Designing a minibinder for a Bifidobacterium sulfatase/phosphatase domain-containing protein

The surface this binder covers is built around the exposed edge of a beta strand rich in aromatic residues, with a helix to one side and loops carrying charged residues at either end. It belongs to a sulfatase/phosphatase domain-containing protein from Bifidobacterium.

The target sequence, which may be one domain of the protein: MQGVSLLPRITGLSDAQVRDAFYYRYYEHDDHMHHVWAHYGLVTERYKLIYYYADGLGLANAGDVTYPPEWELFDTDEDPHELHSVYFDPRYRQVREQLKERLLELQHALGDVPYERPTPAQRAKLIGKR

The starting design, an 86-residue minibinder: DLDDLRYEVRVRDLPDGGRIIDFFFPREDIAARIVRFPDGRYRLEVEDSHGNVVVGEADADASDERVLRRLRRMIRFALDFFRAHR

The two are predicted to dock like this:
């Protein structure tokens, strides 16, 4: 407990930097041409927060196999090619929390909601069976 | 950068004082929109033909140049990501 490492902390975003963020959503899950999982996220000048919900939701041109959801966070100043997620890096906890809060705000403003895995009954409705 | 893209633009002034500016990029098959609300706030939208979306906001005190710069960034994101993954 005494002598805890003083690893450098990453400074959080200002209110203006958070307000500058934009939301995006990519619906085309793992089709046979693209092999990219369905996801949504938040982009700022420095950071990209991504939630791969990995579910085609019965949409046209979307794969029907679901995968475990995954969060990623990239610091594009330090990692411009987005090769190493820092989502679980304790130095980025404040940034992660700020971005996840803003993501929910923008999703709500658009009438979107966080992904929840459909129940079997909900999934049957998505693929057009009753 | 928009300077290297061909696009059509349509501007509509609304009776409540709002304004809508639509950009259509036929070669890239994307559309962008600036919504200026009567209170001066902005909403920025980009959408491809598959329903994939990019959405952002700007405060009422943002300059026109800052709003356009933000939209340009969102359009570049859509081109780099949505088109390349299609």
């Amino acid at each position: 407990m005494q002598g805890v490492s003083l690893l450098p902390r990453i400074t959080g975003l200002s209110d203006a930097q958070v307000r500058d963020a934009f939301y995006y959503r990519y619906y085309e899950h793992d089709d046979h041409m693209h092999h990219v999982w369905a996801h949504y996220g938040l982009v700022t000048e420095r950071y990209k927060l991504i939630y791969y919900y990995a579910d085609g939701l019965g949409l046209a041109n979307a794969g029907d196999v679901t995968y475990p959801p995954e969060w990623e966070l990239f610091d594009t100043d330090e990692d411009p090619h987005e090769l190493h997620s820092v989502y679980f890096d304790p130095r980025y906890r404040q940034v992660r929390e700020q971005l996840k809060e803003r993501l929910l705000e923008l999703q709500h403003a658009l009438g979107d909601v966080p992904y929840e895995r459909p129940t079997p009954a909900q999934r049957a409705k998505l693929i057009g069976k009753r | 950068d928009l300077d290297d893209l061909r696009y059509e633009v349509r501007v509509r002034d609304l009776p409540d004082g709002g304004r809508i500016i639509d950009f259509f990029f036929p070669r890239e098959d994307i559309a962008a929109r600036i919504v200026r609300f009567p209170d001066g706030r902005y909403r920025l939208e980009v959408e491809d033909s598959h329903g994939n979306v990019v959405v952002g906001e700007a405060d009422a005190d943002a300059s026109d140049e800052r709003v356009l710069r933000r939209l340009r960034r969102m359009i570049r994101f859509a081109l780099d990501f949505f088109r390349a993954h299609r």

Every structure and outcome here is computed, and none comes from a measurement.

In the starting model, the binder's fifth strand lies alongside the target's strand, and binder Val53 and Val55 form backbone hydrogen bonds with target Arg25 and Tyr23. The binder's helix lays Met74, Phe77, Phe81 and Phe82 over the target's Phe22, Tyr24 and Tyr26. Each mutant is made from, and compared with, the best design so far, called the reference.

What does R70Y do in the binder's helix?

Prediction: The mutant is a better predicted binder and becomes the reference. Arg70 rests against target Asp20 and forms a salt bridge with it. Tyrosine gives up that charge pairing, but spreads across target Asp20, Ala21 and Phe22 and hydrogen bonds to the backbone of Ala21. Nearby, binder Arg73 moves its hydrogen bond from the backbone of target Thr44 to that of Asp20 and gains a salt bridge with Glu45. The broader fit and this rearrangement probably outweigh the loss.

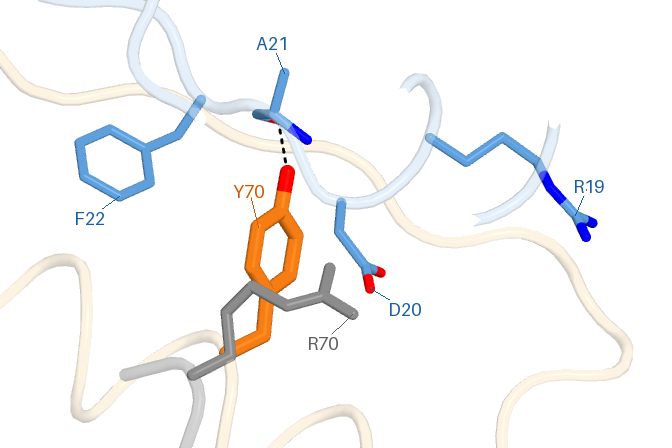
R70Y beside target Arg19, Asp20, Ala21 and Phe22, with the old side chain gray, the new one orange and the target's residues blue. Dashes in these pictures mark polar contacts in a single prediction; the description keeps to bonds found in a majority of the models.

How does R73W fare, one turn along the helix?

Prediction: It makes a poorer predicted binder, so Arg73 stays. Tryptophan lies against target Phe22, Thr44 and Glu45, but loses the arginine's salt bridge to Glu45 and its hydrogen bond to the Asp20 backbone. Binder Tyr70 also comes away from target Phe22, which suggests that the two large rings compete for space.

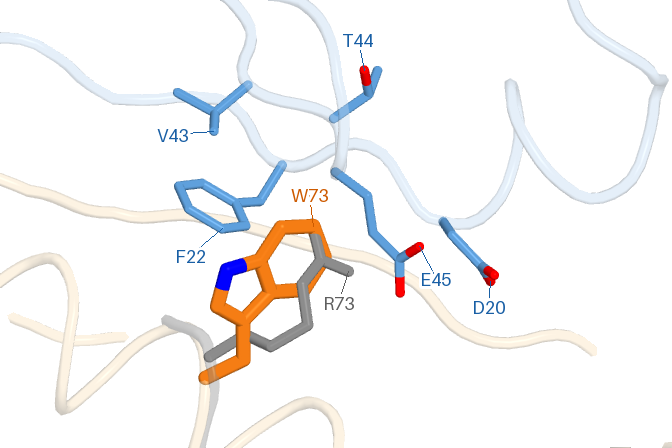
R73W among target Asp20, Phe22, Val43, Thr44 and Glu45.

What about D59E+A84V, in a binder loop and near the end of the helix?

Prediction: Predicted binding is about the same, and neither change is kept. Binder Asp59 forms a salt bridge with target Arg19, which the longer glutamate only grazes. Binder Ala84 has a backbone hydrogen bond to target His34, whereas valine makes no lasting contact. The links from binder Glu57 to target Arg102 and from binder Arg86 to target His34 also disappear, so these outlying polar contacts seem to contribute little.

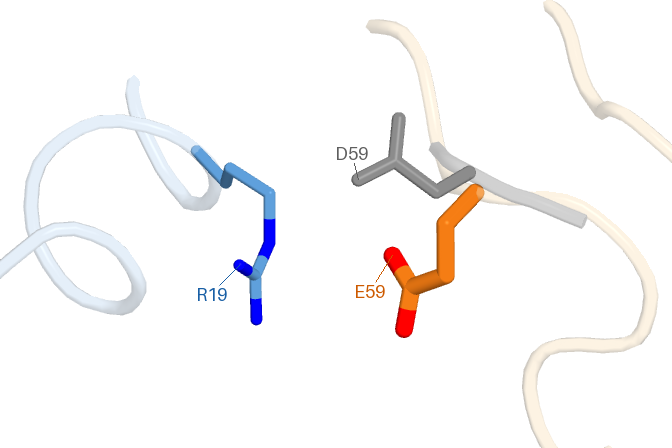
D59E next to target Arg19.

What follows from V54M+R86F, in the pairing strand and at the binder's tail?

Prediction: This is a poorer predicted binder, and the reference stands. Methionine touches the same target residues as valine, Phe22 and Tyr24. Phenylalanine at 86 loses the backbone hydrogen bond to target His34 and merely brushes that residue and Met33, while binder His85 leaves target Tyr26. New contacts from binder Val55 and Tyr70 do not compensate. Valine generally suits a strand better than methionine does, but either change could be responsible.

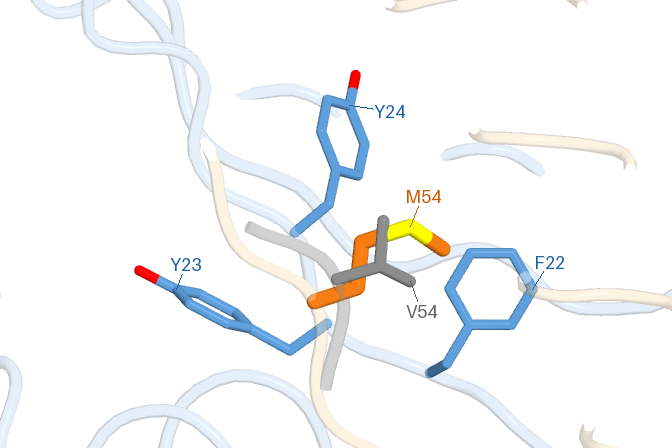
V54M with target Phe22, Tyr23 and Tyr24.

What happens with E57I, where the binder's strand meets the target's helix?

Prediction: The result is a comparable predicted binder, which is not carried forward. Glutamate forms a salt bridge with target Arg102 and leans on Leu106, while isoleucine retains only the Leu106 contact. Either the salt bridge matters little or a more hydrophobic partner for the leucine makes up for it.

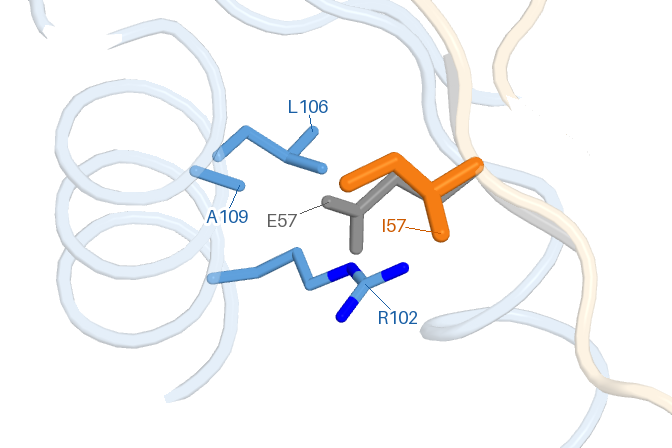
E57I facing target Arg102, Leu106 and Ala109.

How does the same strand respond to V55M+E57W?

Prediction: Predicted binding stays roughly level, and the reference is unchanged. Methionine preserves valine's backbone pairing with target Tyr23 and its contact with Leu110, and adds packing against Tyr23. Tryptophan leaves target Arg102 and Leu106 for Ala109. Elsewhere, binder Arg43 gains a hydrogen bond to the target backbone, while target Arg19 loses its salt bridge with binder Asp59 and ends up near the like charge of binder Arg66. The gains and losses may cancel.

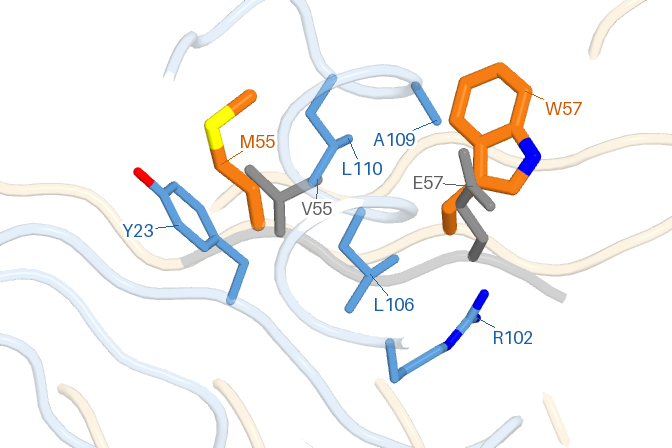
V55M+E57W with target Tyr23, Arg102, Leu106, Ala109 and Leu110.

What is the effect of A84Q, late in the binder's helix?

Prediction: It gives neither a better nor a poorer predicted binder, and alanine remains. Like valine before it, glutamine loses the backbone hydrogen bond to target His34 and finds no stable partner. The salt bridge from binder Glu57 to target Arg102 goes too, again with no evident cost.

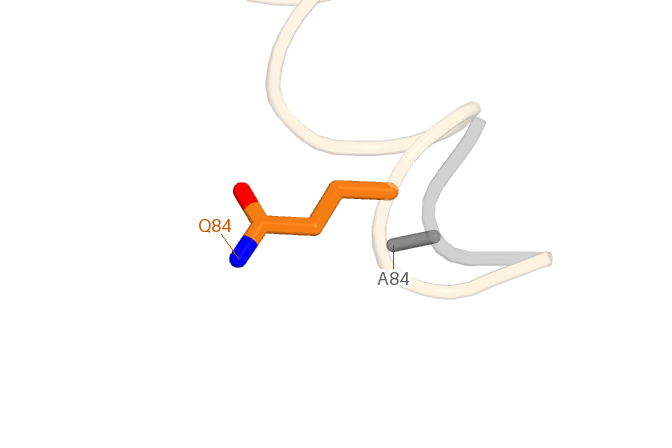
A84Q, with no target residue near enough to be drawn.

What does F81Y do on the helix face that covers the target's aromatic residues?

Prediction: The mutant is about as good a predicted binder as the reference, which keeps Phe81. Both rings sit against target Tyr24, and tyrosine also touches and hydrogen bonds to His39. Among other shifts, binder Phe82 reaches target Tyr24 and binder Phe77 loses target Lys48. A hydroxyl must shed water to enter an interface, so its new bond may only repay that cost.

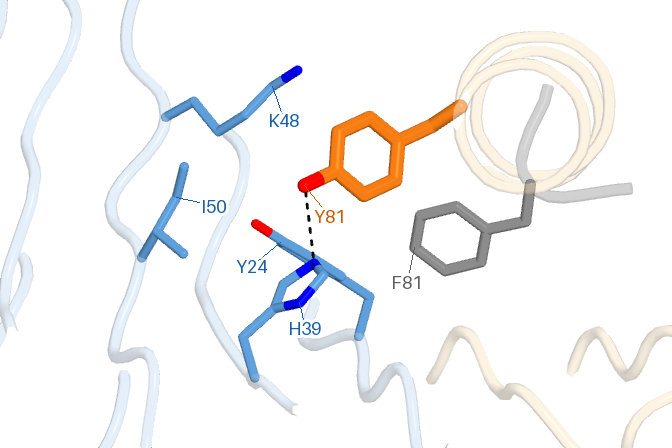
F81Y among target Tyr24, His39, Lys48 and Ile50.

How does V55F+Y70M fare, with one change in the strand and one in the helix?

Prediction: A better predicted binder results, and both changes enter the reference. Valine's side chain reaches only target Leu110. Phenylalanine settles among Tyr23, Leu106, Ala109 and Leu110, with the backbone pairing intact. Methionine at 70 stays on target Asp20 but gives up the tyrosine's contacts with Ala21 and Phe22, and binder His50 shifts from target Glu28 to His29. Filling the hydrophobic space between the target's strand and helix is a plausible source of the gain, although neither change is tested alone.

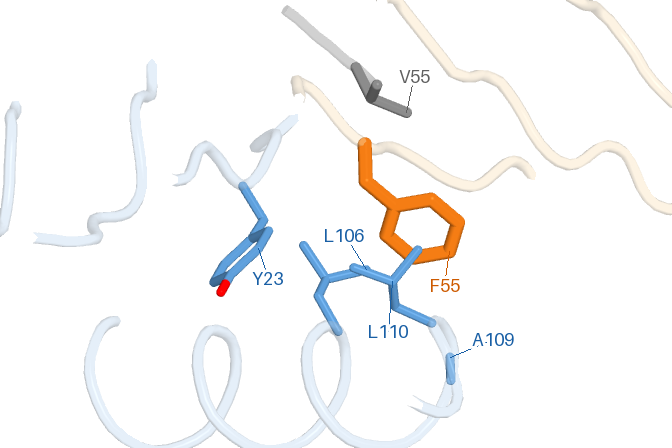
V55F among target Tyr23, Leu106, Ala109 and Leu110.

What does E57L+R73W do to this reference?

Prediction: The pair makes a better predicted binder and is carried forward. By now binder Glu57 and Arg73 have both lost their salt bridges, so there may be less to sacrifice. Leucine keeps the glutamate's contact with target Leu106 and matches its hydrophobic character. Tryptophan drops the hydrogen bond to the target's Asp20 backbone, but covers Val43 and Thr44 as well as Phe22 and Glu45. Binder His50 returns to target Glu28.

R73W alone gives a poorer predicted binder when its neighbor is Tyr70, and the flexible Met70 may leave the ring more room. Leu57 could also contribute, so the credit cannot be divided. A change that fails in one setting can still belong to an improvement in another.

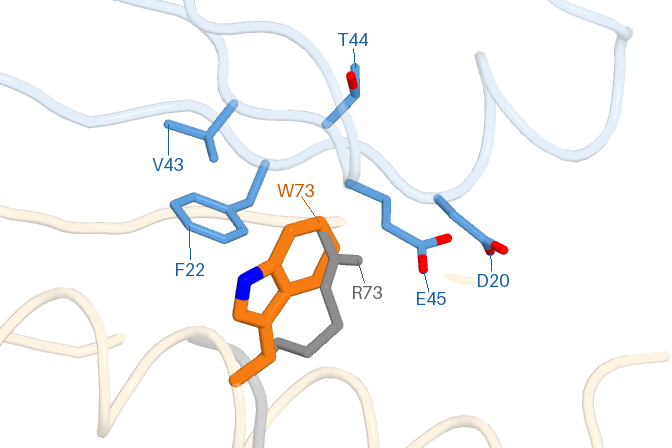
R73W with target Asp20, Phe22, Val43, Thr44 and Glu45.

What about H50K, in the loop before the binder's pairing strand?

Prediction: Predicted binding is much the same, so His50 is retained. Both side chains lie against target Glu28, and lysine turns the histidine's hydrogen bond into a salt bridge. Binder Val54, Met70 and His85 meanwhile lose some contact with the target. Charge pairs in loops compete with water, which may limit the benefit.

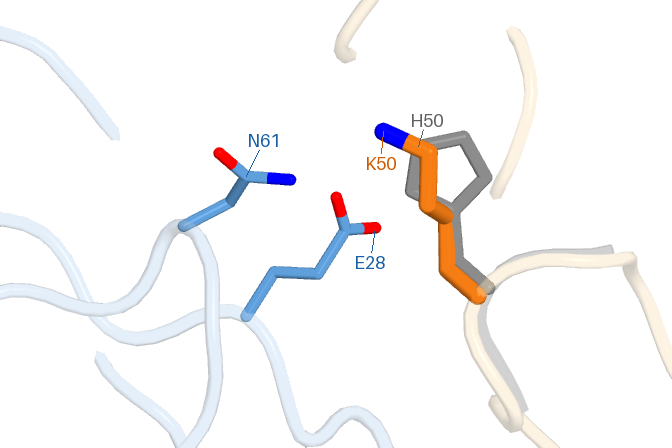
H50K near target Glu28 and Asn61.

What comes of S49D, next door in the same loop?

Prediction: It is an equivalent predicted binder and is set aside. Neither serine nor aspartate holds a contact with the target, and the rest of the interface is undisturbed, as expected for a position outside the binding surface.

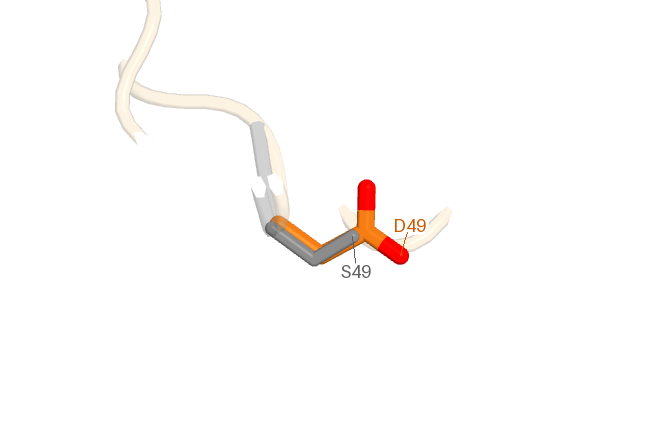
S49D, with no target residue close enough to show.

How does F37L+R66H fare, in the binder's third strand and early in its helix?

Prediction: This mutant is a similar predicted binder, and the reference holds. Position 37 has no persistent contact with the target as either residue. At 66, a salt bridge with target Asp20 becomes a hydrogen bond, which suggests that a full positive charge is not needed there.

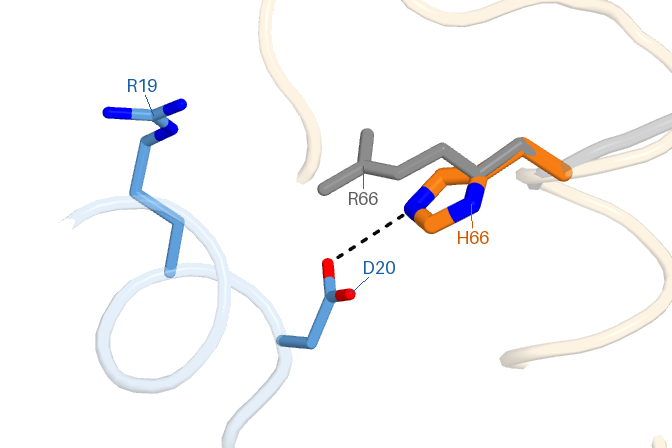
R66H beside target Arg19 and Asp20.

And R27A+R66H, which pairs that histidine with a change in a binder loop?

Prediction: There is no real difference in predicted binding, and neither change is adopted. Neither arginine nor alanine at 27 engages the target. Binder His66 again hydrogen bonds to target Asp20 in place of the salt bridge, and this time binder Met70 slips off Asp20. This edge of the site appears tolerant.

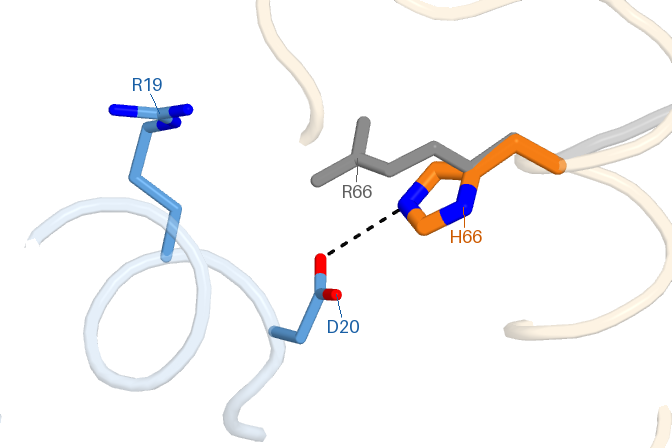
R66H, from R27A+R66H, with target Arg19 and Asp20.

What does A58L do at the end of the binder's pairing strand?

Prediction: As a predicted binder it is on a par with the reference, so Ala58 stays. Alanine has no settled target contact, and leucine only skims target Arg19 and Asp20, while binder Phe77 loses touch with target Lys48. Those charged neighbors probably offer leucine little hydrophobic surface to bury.

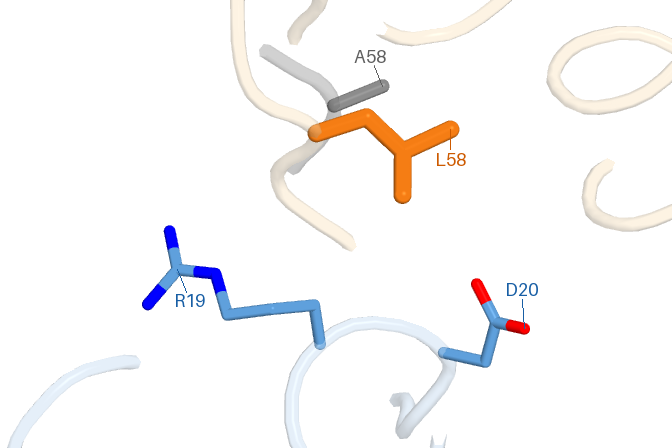
A58L near target Arg19 and Asp20.

What happens with V54I+F55Y, in the middle of that strand?

Prediction: The mutant is a far poorer predicted binder and is dropped. Isoleucine keeps valine's contacts with target Phe22 and Tyr24. Tyrosine maintains the backbone pairing and still touches target Leu110, but loses the phenylalanine's packing against Tyr23, Leu106 and Ala109. Binder Arg43 also loses its hydrogen bond to target Ala109, and binder Val53 its packing against target Arg25. A likely reading is that the hydrophobic pocket cannot accommodate a hydroxyl, though the extra bulk at 54 may share the blame.

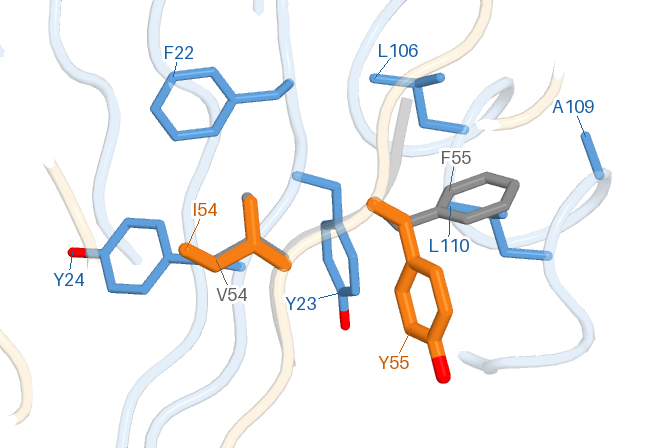
V54I+F55Y with target Phe22, Tyr23, Tyr24, Leu106, Ala109 and Leu110.

How does G51P+L57M fare, toward opposite ends of the strand?

Prediction: It yields a poorer predicted binder, and neither change is kept. Glycine lightly touches target Tyr27, while proline has no regular contact. Methionine at 57 lies against target Phe22 instead of Leu106. Binder His50 lets go of target Glu28, although binder Asn52 and Val53 gain contacts nearby. Proline may strain the start of the strand, or leaving Leu106 may be costly, but the contacts do not settle the cause.

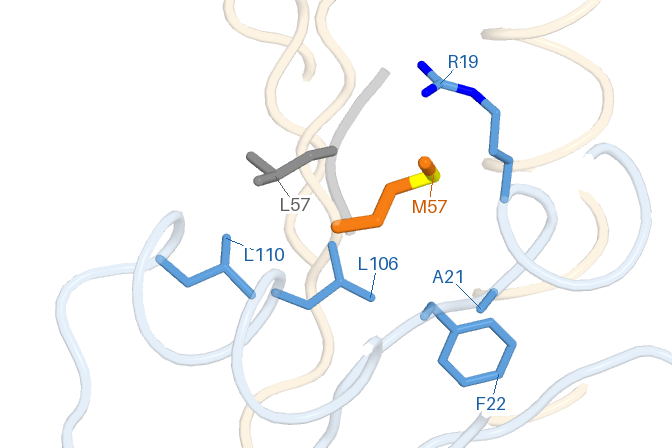
L57M, with the old binder laid onto the new pose, near target Arg19, Ala21, Phe22, Leu106 and Leu110.

The best design overall carries V55F+E57L+R70M+R73W. It is a far better predicted binder than the start, and its interface is modelled with confidence.

Its sequence: DLDDLRYEVRVRDLPDGGRIIDFFFPREDIAARIVRFPDGRYRLEVEDSHGNVVFGLADADASDERVLRMLRWMIRFALDFFRAHR

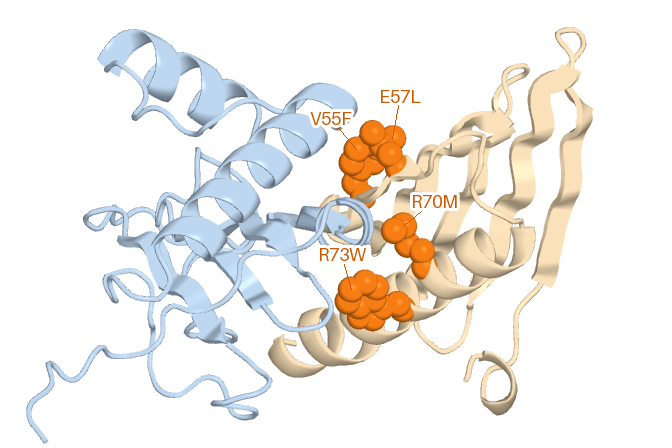
The whole final complex, with the target pale blue, the binder pale orange and the side chains that differ from the start as orange spheres.

The predictions favor a binder that pairs with the target's strand through the backbone at positions 53 and 55, then packs hydrophobic side chains on both sides of it. Toward the target's helix, the preferred combination has phenylalanine at binder position 55, among target Tyr23, Leu106, Ala109 and Leu110, and leucine at 57 against target Leu106. On the other side, binder Val54, Met74, Phe77, Phe81 and Phe82 cover the target's aromatic row, as they do from the start, with tyrosine tolerated at 81. Tryptophan at binder position 73 extends that cover over target Val43, Thr44 and Glu45, and is favored in the company of binder Phe55, Leu57 and Met70.

The predictions give little reward for adjusting polar contacts around the rim, at binder positions 50, 59 and 66, or for changing residues that hardly reach the target. They argue against placing Trp73 beside Tyr70 in the binder. They also call for care along its pairing strand, where larger side chains at 54, a hydroxyl on the ring at 55, proline at 51 and methionine at 57 all appear in poorer predicted binders, as does phenylalanine at the tail, though each is seen only together with a second change.